# Designing a minibinder for a PrtN family protein

The target is a pyocin activator PrtN family protein from Xanthomonadales.

Target sequence: MRMFLIACEYGSTTVPLARCAELFGYSPDEAAKRAARAALPVPAFRCGSQKSPWLINVEDLADYLENQRRQALQEWRKVNGPTYQLS

Starting binder sequence: MLSEEERREIMDFFIEIISYLYRNGKINPKLAARFLRIAREGVEDNDVNQLQRLLQILRILISDRDDEEARELKERAREIKRLLSQ

A model of the two together, with the target as the first chain:
């Protein structure tokens, strides 16, 4: 609990999940359902009570953007990359 | 496909809005550097989808600011969004 509160207070930038659900291709309602079962591509959490809004760390959104690009390049490389010859 | 002039205009905007967010305490220096790198990579590779997603995040972060500089950046953000949506 204390570590979590310190992280929320100490310079972590967070945004409500409802504001960024579209980034993941979900409606706000679908994003909330996925948050409850840990099925979003980034961690979501609530600060305080069980009725608090779901929050996302902005650093995790930055990670998500970078990972999406990396995955696209990796899939492109599987089709267009160099081919090892077996000997 | 973004022209060279469009790419420069978009990168200049990202530099300005990220600088504003840093100067106003919305993001720390590490996150500012990450956003600048993401913007640079998106512009260099003509990755319109990455630039659109970054723009969406930055618009969320500036949304509660109403000073003159923030209003100008929000106006420019709408122009950049139109450019990226063509």
């Amino acid at each position: 609990m204390r570590m979590f509160l310190i992280a929320c207070e100490y310079g972590s930038t967070t945004v409500p999940l409802a504001r960024c659900a579209e980034l993941f291709g979900y409606s706000p309602d679908e994003a909330a359902k996925r948050a409850a079962r840990a099925a979003l591509p980034v961690p979501a959490f609530r600060c305080g009570s069980q009725k608090s809004p779901w929050l996302i760390n902005v650093e995790d959104l930055a990670d998500y953007l970078e990972n999406q690009r990396r995955q696209a390049l990796q899939e492109w490389r599987k089709v267009n990359g160099p081919t090892y010859q077996l000997s | 496909m973004l022209s060279e002039e469009e790419r420069r205009e978009i990168m200049d905007f990202f530099i300005e809005i990220i600088s504003y967010l840093y100067r106003n305490g919305k993001i720390n220096p590490k996150l500012a550097a990450r956003f600048l790198r993401i913007a640079r990579e998106g512009v260099e590779d003509n990755d319109v989808n990455q630039l659109q997603r970054l723009l969406q995040i930055l618009r969320i972060l500036i949304s509660d600011r109403d000073d003159e500089e923030a209003r100008e950046l929000k106006e420019r953000a709408r122009e950049i969004k139109r450019l990226l949506s063509q």

Every structure and binding outcome here comes from computational prediction, and none has been measured.

## The surface around target V15, V58 and A62

What happens when L61F puts an aromatic ring on binder helix 3? The calculation strongly disfavors it. L61 rests against target V58, whereas the mutant cannot be placed reliably on the target. The ring may be too bulky here, and the starting design remains the template.

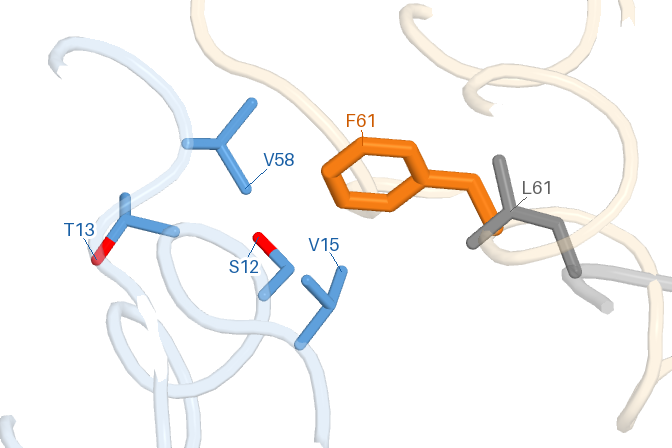
Binder L61F beside target S12, T13, V15 and V58, with the old side chain gray, the new one orange and target residues blue. These views use one predicted model apiece and draw its polar contacts as dashes; some don't hold up in repeat predictions, and the text doesn't count them.

How does I60D, one residue earlier in the binder, fare? It is strongly disfavored. I60 nestles among target V15, R19 and C20, and with aspartate no dependable complex is predicted. Although R19 offers a positive charge, the cost of stripping water from a short carboxylate probably outweighs any attraction.

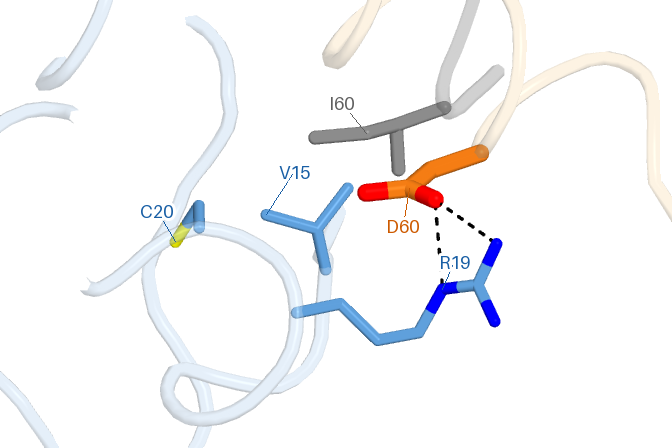
Binder I60D with target V15, R19 and C20.

What does I38Q do on binder helix 2? This mutant is disfavored. I38 lies against A62, L65 and E66 on a target helix, while the glutamine version has no trustworthy bound arrangement. A polar amide is presumably a poor substitute for hydrocarbon next to alanine and leucine.

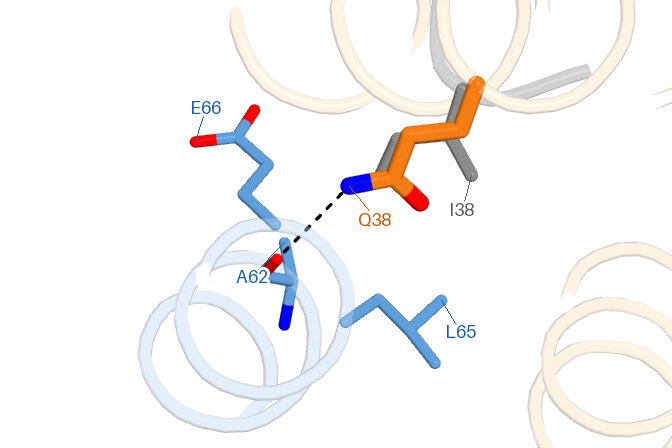
Binder I38Q with target A62, L65 and E66.

What about a neutral polar residue at binder position 60, through I60Q? The calculation disfavors it, though less severely than I60D. The binder's placement again becomes uncertain without the isoleucine against target V15, R19 and C20. This suggests that lost hydrophobic packing matters even when no charge is introduced.

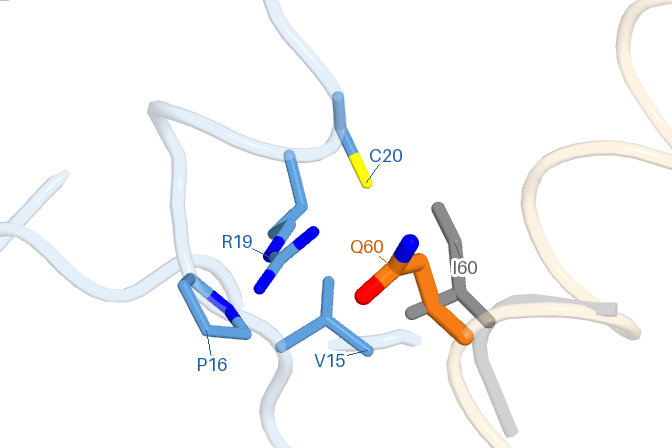
Binder I60Q with target V15, P16, R19 and C20.

How does binder helix 2 respond to L31Y? The mutation is strongly disfavored, leaving the starting design as the template. L31 touches target V58 and E59, but the mutant gives no reliable complex to inspect. Tyrosine's larger, rigid ring or its hydroxyl may be hard to accommodate.

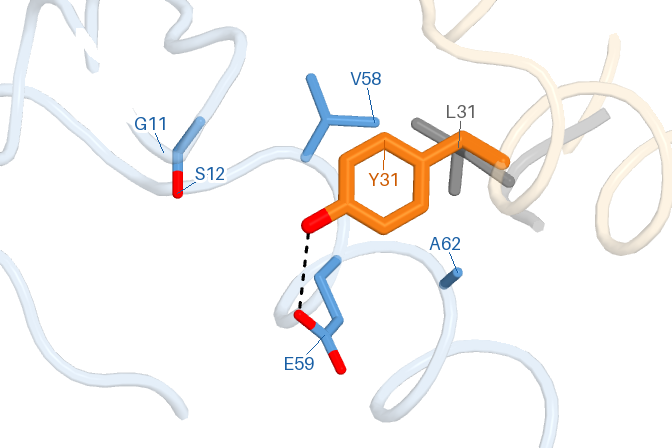
Binder L31Y with target G11, S12, V58, E59 and A62.

## Binder helix 3 and the loop beyond it

What follows when R53G removes a side chain from binder helix 3? The calculation favors it, and this mutant becomes the template. R53 leans on target L23 and L65, which G53 only grazes, and binder L54 also loses its packing against L65. These losses do not explain the gain, especially as glycine usually destabilizes helices. One possibility is that a bulky, charged arginine is a burden beside these leucines.

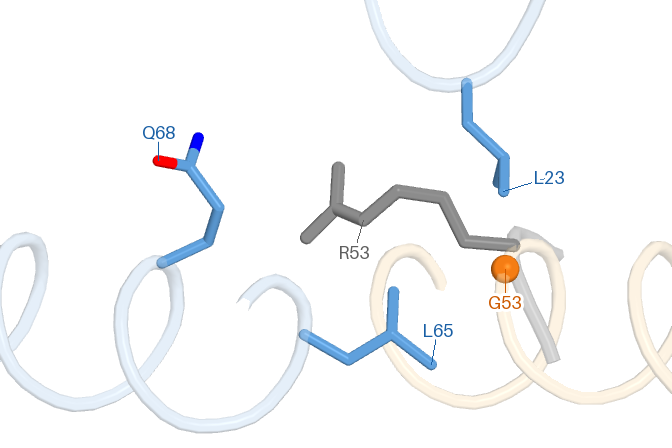
Binder R53G with target L23, L65 and Q68.

A turn farther along the binder helix, what is the effect of Q56W? It is strongly disfavored. Q56 contacts target L23, whereas W56 lies against target E22 instead. Binder Q50 gains a hydrogen bond to target R69, evidently without compensating. The indole may be too large to settle against L23.

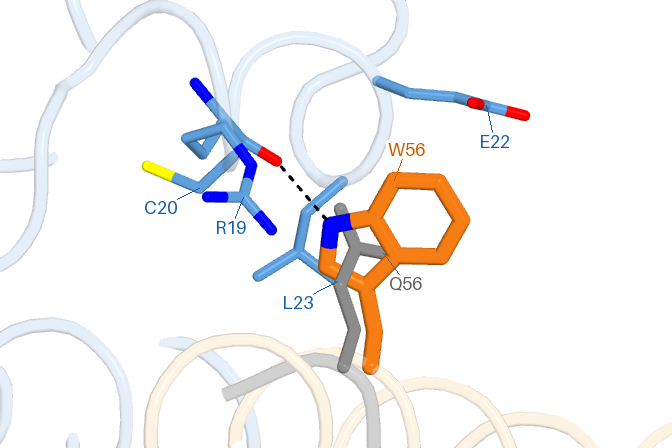
Binder Q56W with target R19, C20, E22 and L23.

Does D64P, in the binder loop after helix 3, make a difference? The calculation is essentially indifferent, so the template keeps D64. Neither aspartate nor proline makes lasting contact with the target, which may explain the tolerance. Elsewhere, binder E41 comes near the similarly charged target E66, with no evident net penalty.

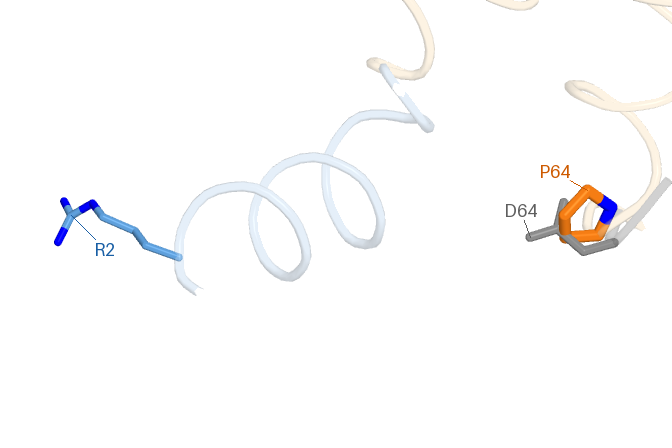
Binder D64P with target R2.

## Contacts with target R69, L23 and V15

What comes of neutralizing a charge on binder helix 2 with D45Q? The mutant is disfavored. D45 forms a salt bridge with target R69, while Q45 hardly reaches that arginine. Glutamine can form hydrogen bonds but offers no opposing charge, so the lost ion pair is the likely cause.

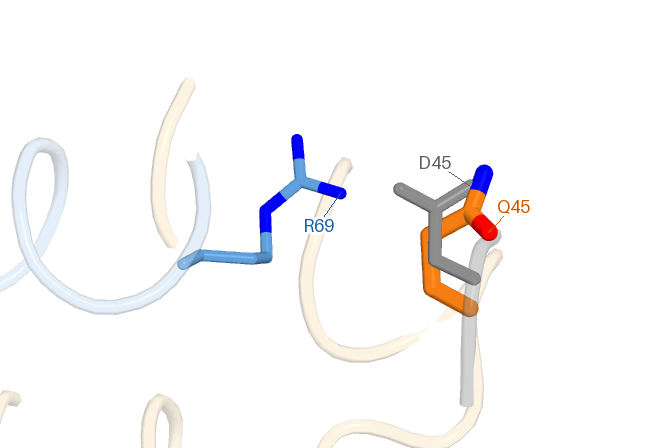
Binder D45Q with target R69.

Back on binder helix 3, how does Q56L compare with the template? It is favored and is carried forward alongside R53G. L56 keeps the contact that glutamine makes with target L23 and adds target E22. Tryptophan also reaches E22 but gives up L23, so the advantage seems to lie in a moderately sized nonpolar side chain that fits against both.

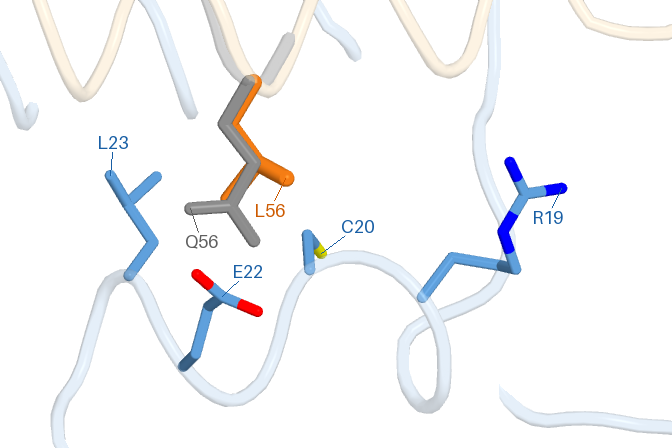
Binder Q56L with target R19, C20, E22 and L23.

What if the binder takes D45L, D47R and I60A together? The calculation disfavors the combination. In the template, D45 and the loop residue D47 both form salt bridges with target R69, and neither replacement holds a contact with the target. On helix 3, A60 retains target V15 and R19 but loses C20. New packing of binder L56, L61 and S63 against target C20, V15 and R19, respectively, does not rescue the mutant. Lost charge pairing and a smaller hydrophobic side chain could both contribute, but their effects cannot be separated.

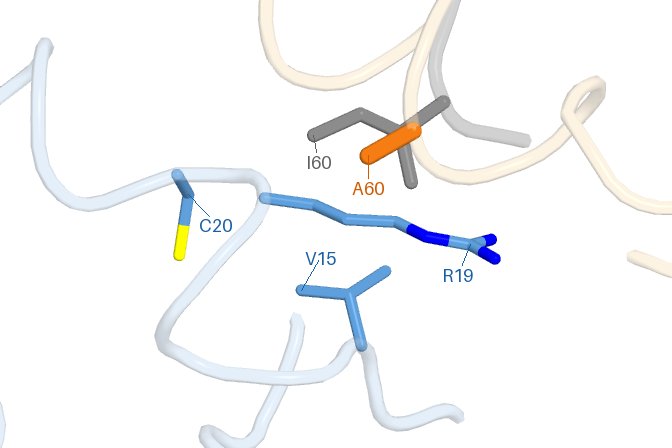
Binder I60A with target V15, R19 and C20.

How does L61F fare now that the template carries R53G and Q56L? It is disfavored here too, though by less than before. Binder L61 only brushes target T13, V15 and V58, while F61 presses against them all. The contacts alone do not account for the outcome, although crowding by the ring would fit both L61F mutants.

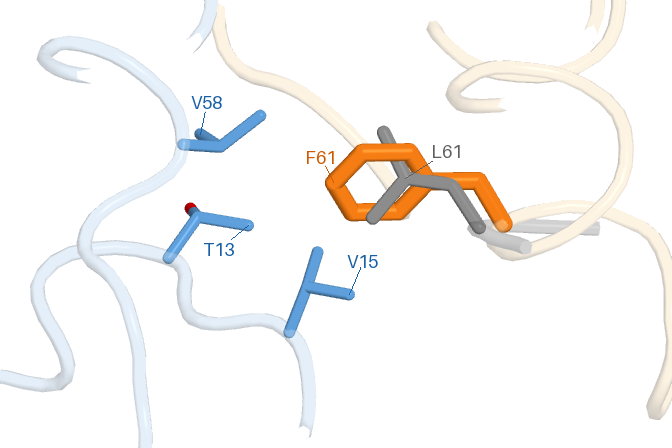
Binder L61F with target T13, V15 and V58.

## Along the target helix from E59 to R69

What is the result of shortening a side chain on binder helix 2 with I38A? This mutation is disfavored. I38 meets target A62 and E66 in the template, but alanine keeps no consistent contact. Binder R34 also loses its hydrogen bond to the backbone of target E59 and its packing against target D63. A substantial side chain at position 38 may therefore help seat its neighbors.

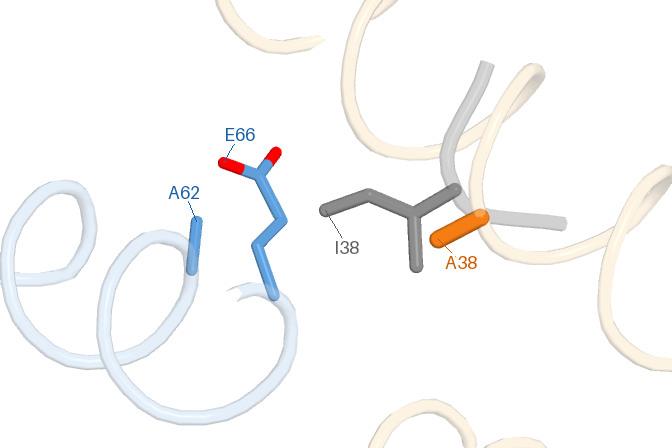
Binder I38A with target A62 and E66.

How do R34Q on binder helix 2 and Q50H and L54K on helix 3 perform together? They are strongly disfavored, and no credible complex emerges. In the template, R34 forms salt bridges with target D63 and E66, hydrogen bonds to the E59 backbone and lies against A62 and D63. Binder Q50 meets target R69, and L54 skims target L65. Losing the arginine's network is a plausible cause, as is placing lysine near a hydrophobic surface, but no single mutation can be blamed.

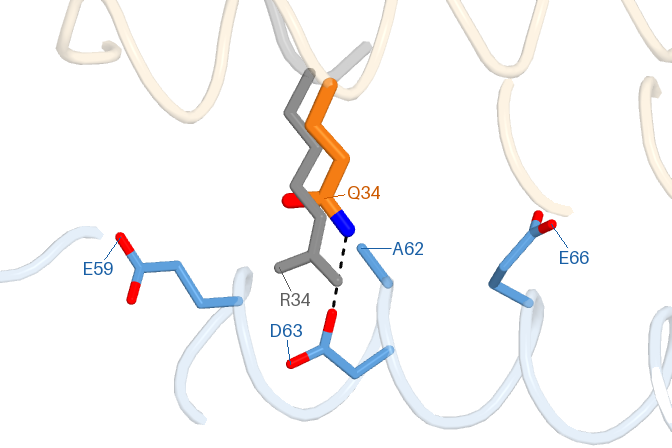
Binder R34Q with target E59, A62, D63 and E66.

What does the binder mutation I38M bring? The calculation favors it, and M38 joins the template. Methionine keeps isoleucine's contacts with target A62 and E66 and also reaches L65, although packing is lost between binder R34 and target D63 and between binder I57 and target L65. Considered with the alanine and glutamine mutants, this suggests that the site suits a long, flexible, nonpolar side chain.

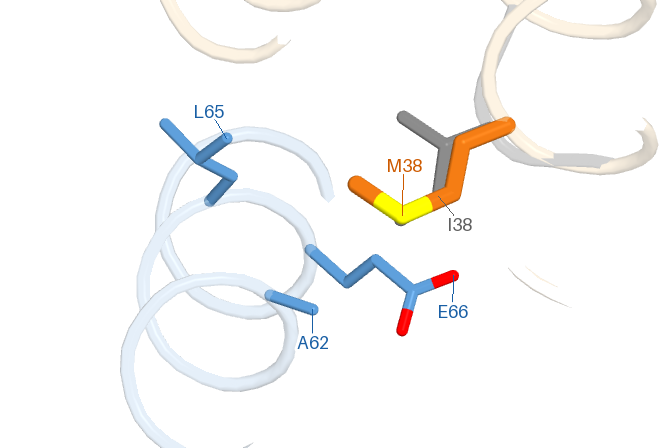
Binder I38M with target A62, L65 and E66.

Where do V43A, N46G and Q50Y together leave the binder? The set is favored, and all three enter the template. Position 43 on helix 2 and position 46 in the following loop have no persistent target contact before or after. On helix 3, Q50 by now only grazes target L65, E66 and R69, whereas Y50 lies firmly against them. Binder E41 also no longer sits close to the like charge of target E66. Tyrosine's broad ring can cover leucine and the hydrocarbon stems of charged residues, a plausible benefit, but its effect is not isolated from the other mutations.

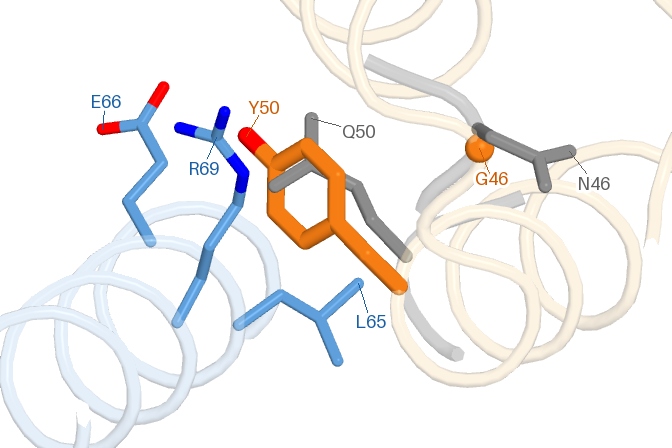
Binder Q50Y and N46G with target L65, E66 and R69.

## Beside target R19

What happens when S63E adds a negative charge to binder helix 3? The calculation shows no clear preference, and the template retains S63. Serine's hydrogen bond to target R19 gives way to a salt bridge. The added attraction may be offset by the cost of desolvating and ordering glutamate's longer side chain.

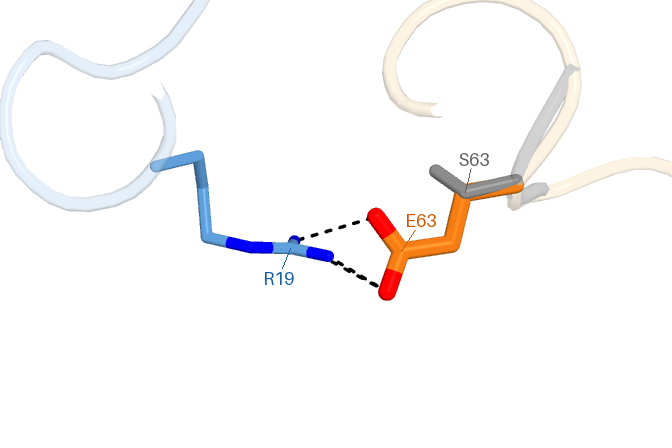
Binder S63E with target R19.

## The interface as a whole

The best design carries I38M, V43A, N46G, Q50Y, R53G and Q56L. The calculation strongly favors it over the starting binder and predicts its interface with confidence.

Final binder sequence: MLSEEERREIMDFFIEIISYLYRNGKINPKLAARFLRMAREGAEDGDVNYLQGLLLILRILISDRDDEEARELKERAREIKRLLSQ

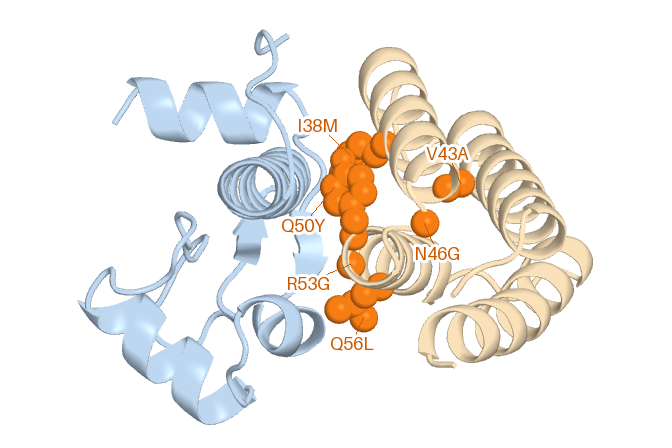
The final complex, with the target pale blue, the binder pale orange and side chains that differ from the start as orange spheres.

The predictions favor a binder with a well-fitted hydrophobic face across helices 2 and 3. Binder L31 and F35 cover target V58, I57 meets target L61, and binder I60 and L61 gather around target V15. Methionine is preferred at binder position 38, against target A62, L65 and E66, and leucine at 56, against target E22 and L23. Glycine is preferred to arginine at 53, while the support for tyrosine at 50 comes only from a combined mutant.

Around this face, the favored design pairs opposite charges: binder R34 with target D63 and E66, and binder D45 and D47 with target R69. Of these, only D45 is tested alone. Opposite target R19, serine and glutamate at binder position 63 fare about equally.

The predictions argue against aromatic replacements at binder positions 31, 56 and 61, polar side chains at 38 and 60, shortening the side chain at 38, and removing the negative charge at 45.